A cysteine, one of an adjacent pair on the target's first strand, sits at the heart of this site. The target is phosphoribosylanthranilate isomerase from Mammaliicoccus sciuri, an enzyme of tryptophan biosynthesis, and the design is a 72-residue minibinder. All structures and binding outcomes here come from computation, and none has been measured.

Target sequence: MFIKCCGFQDKEAIETAVLNHVDAIGFITYPKSKRYVSVEEIKSLSKDIPQTIDIVAVVVNLTMVEIDELNRETSINTLQFHGDESVSFIQEVKEKYPHIKIYKALPANDQLLTNIEAFKNEVDLFLIDTPSKNYGGTGVSYD

Starting binder: RDADLPPALNIFIDDGRITVKINRIDREFVDRIFRIFAEAGVDPDAVSYDPDSGRISASQPVDLDLFLRLLR

The binder's first strand pairs with the target's through backbone hydrogen bonds, while its second helix rests against a target helix. Mutations are always in the binder, and each variant is made from and compared with the current lead, initially the starting design.

Do Asn10→Glu, Ile11→Val and Ile13→Gln weaken predicted binding? Asn10 grazes target Lys4, while the isoleucines pair with the target strand and pack on its Cys5 and Phe8. No, predicted binding is far stronger, and this becomes the current lead. Glu10 forms a salt bridge with target Lys4, a plausible source of the gain. Val11 keeps its contacts, while Gln13 loses a backbone bond.

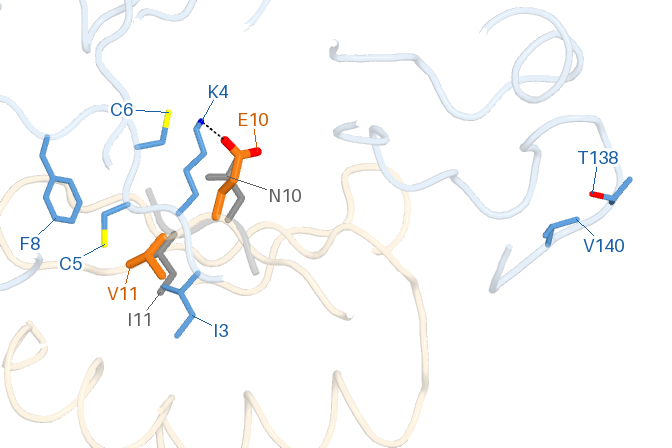
Ile11→Val and Asn10→Glu near target Lys4, Cys5 and Cys6, with old side chains gray, new ones orange and target residues blue. Only one of the repeated predictions is pictured each time, with dashes for its possible hydrogen bonds; a bond that most other predictions lack is treated as absent in the text.

Is predicted binding lost with Asp2→Leu and Gly54→Ala? Asp2 has no lasting contact, and Gly54 brushes target Thr130. No, the model shows a gain, and both mutations are kept. Neither adds a contact, so the interface offers no explanation.

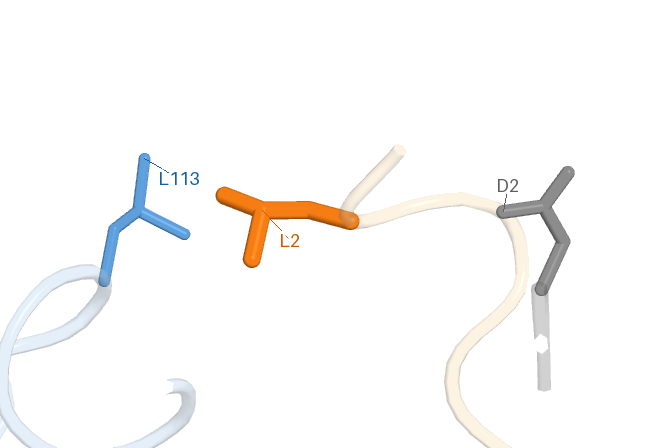
Asp2→Leu near target Leu113, with the old binder overlaid on the new pose.

Does the Asp52→Glu, Arg55→Leu and Asp65→Leu variant enhance modelled binding? The first two positions only skim the target, while Asp65 packs on target Thr16 and hydrogen-bonds to target Asn20. No, it reduces modelled binding. Leu55 loses touch, and Leu65 keeps the packing but cannot make the hydrogen bond, which may account for the decline.

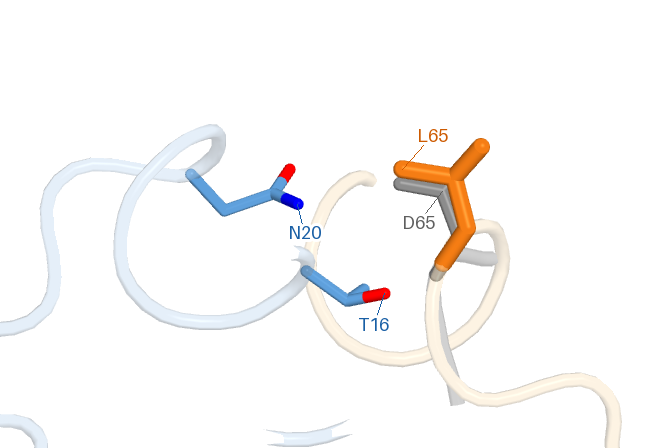
Asp65→Leu beside target Thr16 and Asn20.

Do Asp14→Ile, Arg55→Ser and Leu68→His make a weaker predicted binder? Asp14 forms a salt bridge with target Arg35, Arg55 is peripheral, and Leu68 nestles among target Cys5, Thr16, Ala17, Asn20 and Val22. Yes, far weaker, with no reliable placement of the binder. Removing a charge pair and putting a polar ring in a largely nonpolar pocket could both contribute.

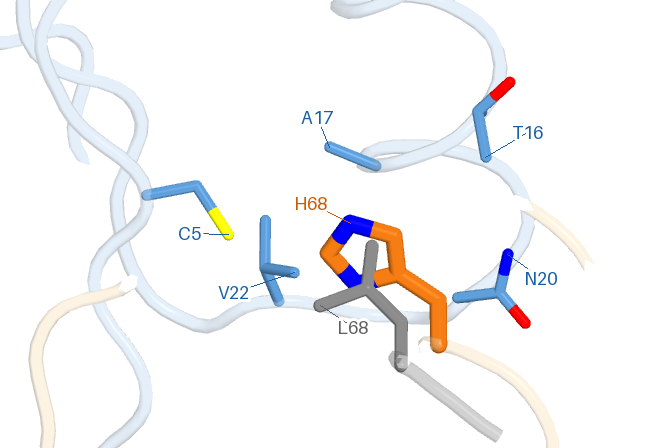
Leu68→His among target Cys5, Thr16, Ala17, Asn20 and Val22.

Is computed binding lost with Leu2→Tyr and Val11→Leu? Leu2 makes no regular contact, and Val11 bonds to the backbone of target Lys4 and Cys6. No, it is roughly preserved, and the lead stands. Tyr2 reaches target Ile116 and Tyr142, and Leu11 reaches target Phe8, but binder Leu68 loses target Cys5 and Ala17. The gains and losses may cancel.

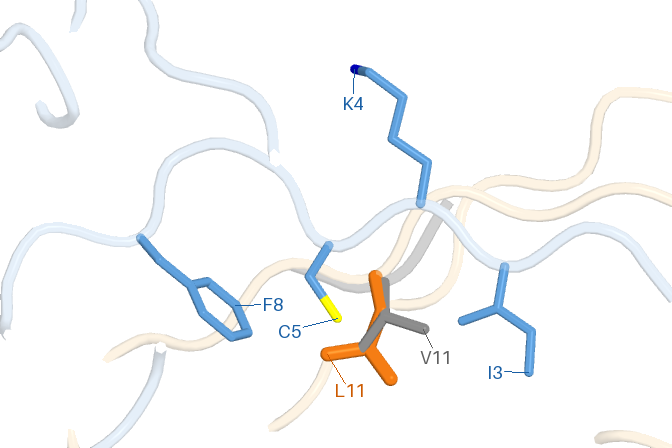
Val11→Leu near target Ile3, Lys4, Cys5 and Phe8.

Do Asp14→Leu, Asp52→Glu and Ala54→Leu enhance predicted binding? Asp14 pairs with target Arg35, and the other two lie just within reach of target Thr130. No, they reduce it. Leu14 packs on the arginine but cannot complement its charge. With the other contacts still faint, the missing salt bridge is the likeliest cause.

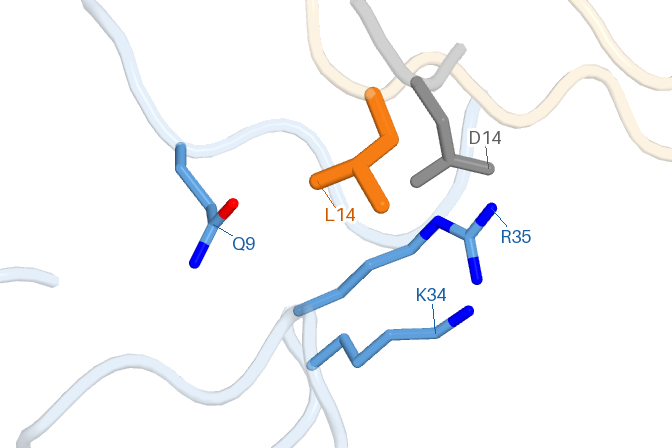
Asp14→Leu near target Lys34 and Arg35.

Do Leu9→Ala, Ala54→Val and Arg72→Pro weaken modelled binding? Leu9 joins the strand pairing and packs on target Met1 and Ile3, Ala54 grazes target Thr130, and Arg72 leans on target His21. Yes, greatly, and the model finds no dependable arrangement. Alanine may be too small to cover that nonpolar patch, though the other mutations could share the blame.

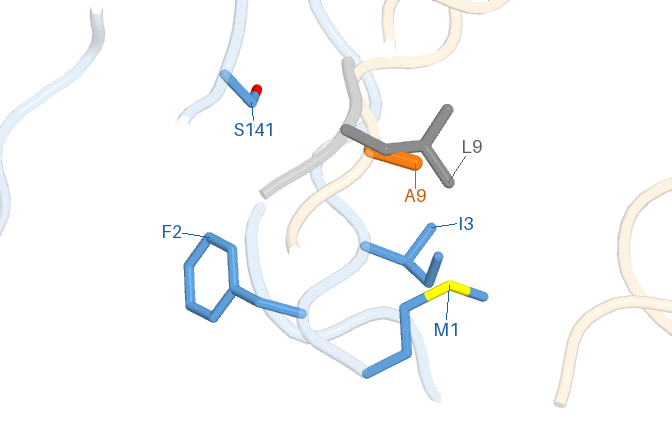
Leu9→Ala beside target Met1, Phe2 and Ile3.

Is predicted binding lost with Leu9→Trp and Arg72→Gln? Leu9 covers target Met1 and Ile3, and Arg72 rests on target His21. Yes, it declines. Trp9 keeps its backbone bonds and target Met1 but loses Ile3, while Gln72 switches to the backbone of target Asn20. Tryptophan may be too bulky here.

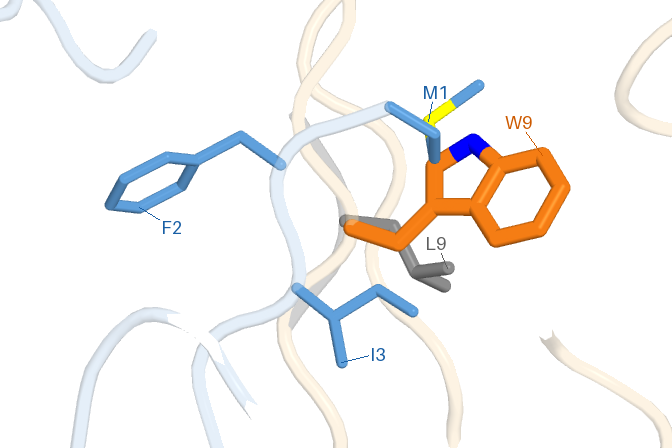
Leu9→Trp beside target Met1, Phe2 and Ile3.

Does the Phe12→Ile and Arg55→Ile variant enhance computed binding? Phe12 packs on target Cys6 and Arg35, and Arg55 brushes target Thr138 and Ser141. No, it sharply reduces computed binding. Ile12 holds target Arg35 but lets go of Cys6, and Ile55 only skims target Tyr135. Losing the cysteine contact may matter, as may replacing the arginine.

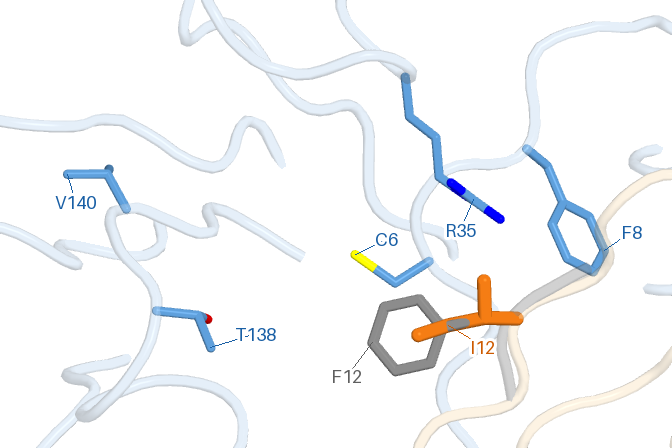
Phe12→Ile near target Cys6, Phe8 and Arg35.

Do Leu9→Met, Asp14→Tyr and Leu68→Trp make a weaker predicted binder? These positions respectively cover target Met1 and Ile3, pair with target Arg35, and fill the pocket by target Ala17. Yes, much weaker, and no trustworthy complex emerges. Tryptophan probably overfills the pocket, but tyrosine also removes a charge, so the cause is unresolved.

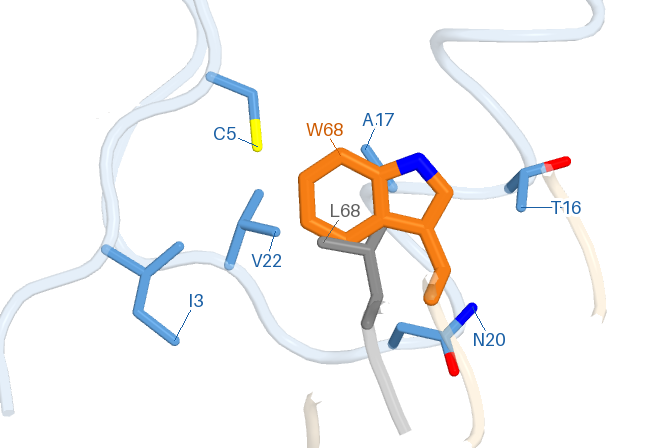
Leu68→Trp among target Cys5, Thr16, Ala17, Asn20 and Val22.

Is modelled binding lost with Val11→Met, Asp14→Trp and Arg72→His? Val11 pairs with the target strand, Asp14 with target Arg35, and Arg72 touches target His21. Yes, it falls steeply. Met11 packs on target Cys5 and His72 bonds to target Asn20's backbone, but Trp14 hardly reaches the arginine. Binder Leu68 again loses target Cys5 and Ala17, suggesting that longer side chains at position 11 crowd it.

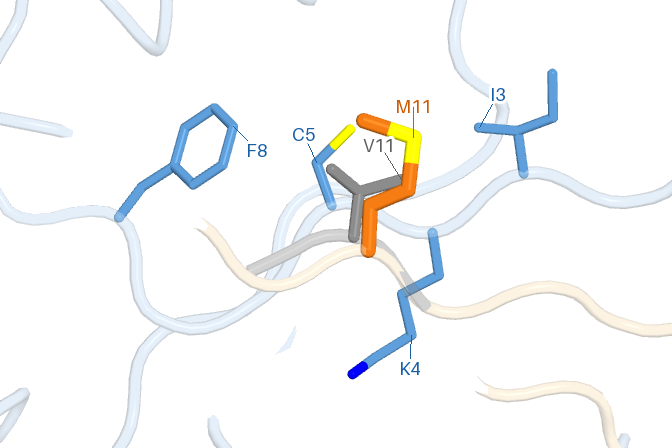
Val11→Met near target Ile3, Lys4, Cys5 and Phe8.

Do Pro6→Asn and Arg32→Phe enhance predicted binding? Pro6 has no consistent partner, and Arg32 grazes target Met1. No, it is essentially unaltered, and neither is kept. Phe32 packs on that methionine, and Asn6 brushes target Leu125. The binder shifts, its Pro7 trading a backbone bond with target Phe2 for nonpolar packing, apparently an even exchange.

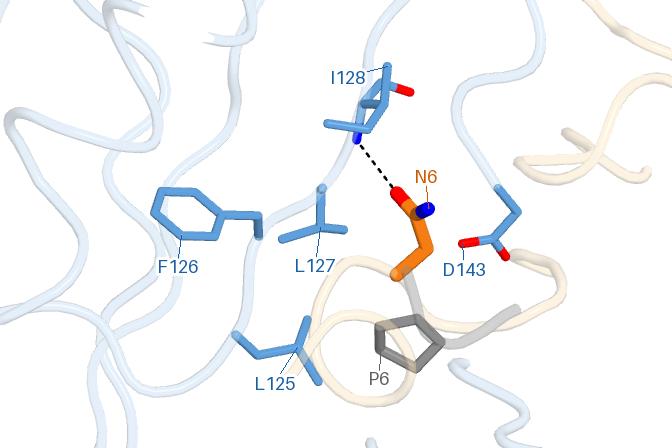
Pro6→Asn near target Leu125, Phe126 and Asp143, with the old binder overlaid on the new pose.

Do Pro7→Glu, Phe12→Thr and Ile25→Pro weaken computed binding? Pro7 bonds to target Phe2's backbone, Phe12 packs on target Cys6 and Arg35, and Ile25 makes no sustained contact. No, they strengthen it, giving a new lead. Glu7 keeps the backbone bond, and Pro25 stays clear. Thr12 keeps target Cys6 and releases Arg35, the reverse of isoleucine, hinting that the cysteine matters more. Other contacts also change, so no single mutation earns the credit.

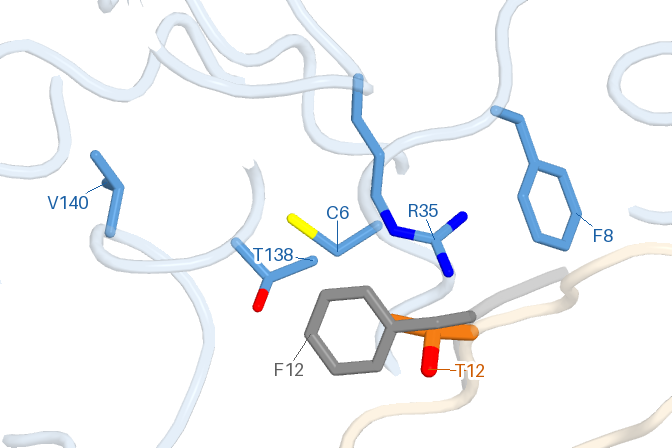
Phe12→Thr near target Cys6, Phe8 and Arg35.

Is predicted binding lost with Asp52→Asn, Arg55→Leu and Asp65→Lys? Asp52 and Arg55 now both skim target Thr130, and Asp65 engages target Thr16 and Asn20. Yes, it declines, although Asn52 gains a backbone hydrogen bond to target Thr130 and Leu55 packs on target Tyr135. Like leucine before it, Lys65 loses the bond to target Asn20, a possible cause, though both variants also carry Leu55.

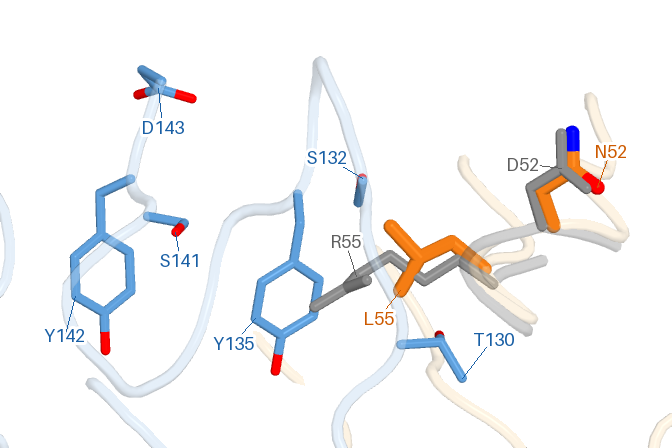
Arg55→Leu and Asp52→Asn near target Thr130, Ser132 and Tyr135.

Does the Ser53→Lys and Leu64→Glu variant enhance modelled binding? Ser53 brushes target Thr130, and Leu64 packs on target Phe8, Ala13 and Thr16. No, it greatly reduces modelled binding. Lys53 packs on target Thr130, but Glu64 disengages and binder Leu68 loses target Thr16. A carboxylate is costly to bury and probably suits this nonpolar surface poorly.

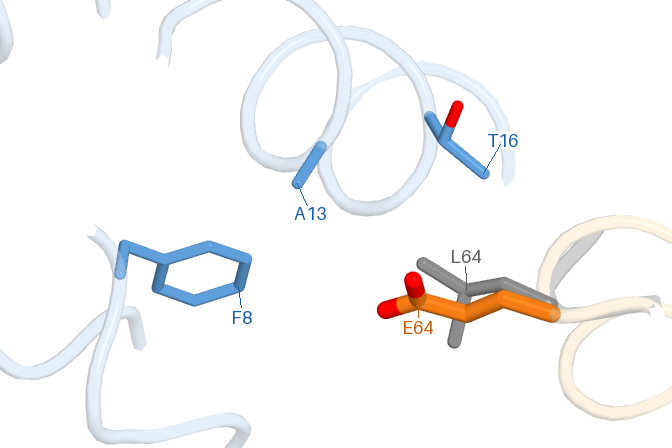
Leu64→Glu beside target Phe8, Ala13 and Thr16.

Do Leu9→Phe and Phe29→Asn make a weaker predicted binder? Both old residues pack on target Met1, and Leu9 also on target Ile3. No, a stronger one, which takes the lead. Phe9 keeps target Met1 and its backbone bonds, while Asn29 withdraws. Phe9 loses target Ile3 just as tryptophan did, so that loss alone cannot explain the earlier decline. Perhaps the smaller ring fits better, especially with binder Phe29 gone.

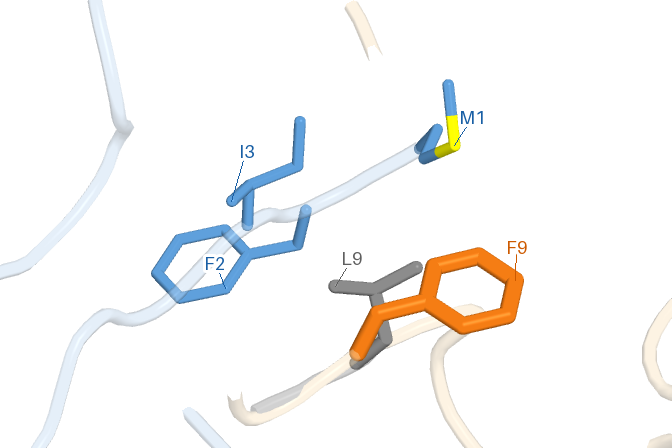
Leu9→Phe beside target Met1, Phe2 and Ile3.

Is computed binding lost with Glu7→Asp, Leu71→Val and Arg72→Gln? The old residues contact target Phe2, Ile3 and His21, respectively. No, it is about the same, and the lead stays. Asp7 keeps the backbone bond, Val71 packs on target Met1 and Ile3, and Gln72 bonds to target Asn20's backbone. This apparent tolerance points toward Trp9 as the trouble in the earlier Gln72 variant.

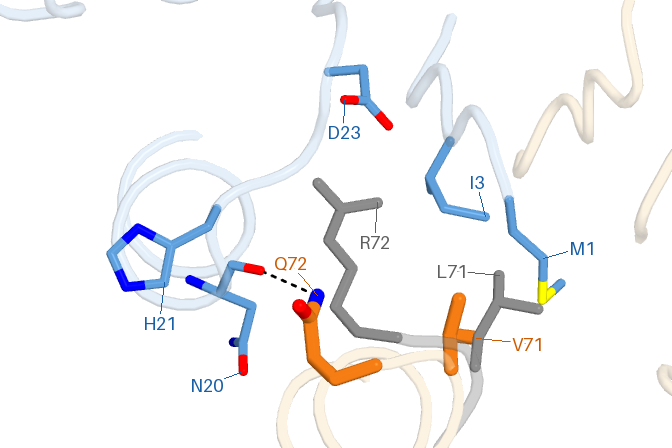
Arg72→Gln and Leu71→Val near target Met1, Ile3, Asn20 and His21.

The best design is therefore the Leu9→Phe and Phe29→Asn variant, which also carries Leu2, Glu7, Glu10, Val11, Thr12, Gln13, Pro25 and Ala54. Its interface is confidently modelled, and it is predicted to bind far better than the starting design.

Final binder: RLADLPEAFEVTQDDGRITVKINRPDRENVDRIFRIFAEAGVDPDAVSYDPDSARISASQPVDLDLFLRLLR

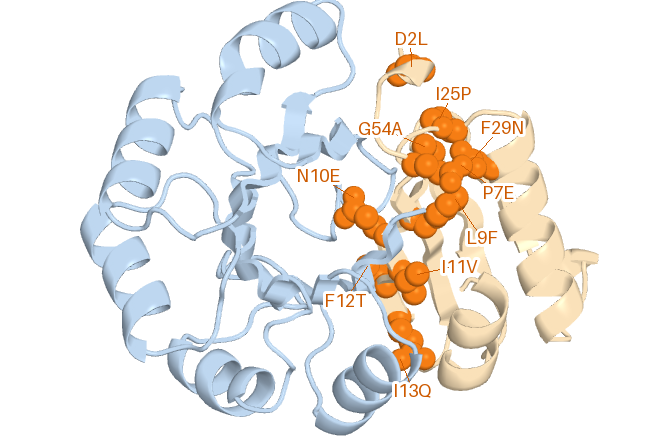
The final complex, with the target pale blue, the binder pale orange and side chains that differ from the start as orange spheres.

The predictions favor a binder whose positions 7, 9 and 11 pair with the backbone of target Phe2, Lys4 and Cys6. Along that strand they favor phenylalanine at 9 against target Met1, glutamate at 10 facing target Lys4, a compact valine at 11, and threonine at 12 against target Cys6. Aspartate suits position 14, pairing with target Arg35 earlier and target Lys34 in the final model. On the binder's helix, they favor leucines at 64 and 68 for the surface formed by target Phe8, Ala13, Thr16, Ala17 and Val22, with Asp65 bonding to target Asn20. Arg55, which ends up bonded to target Thr130's backbone, also seems worth keeping.

The predictions argue against uncharged replacements at 14, a charge at 64, histidine or tryptophan at 68, and alanine or tryptophan at 9. Since every mutation came with others, these preferences remain inferences.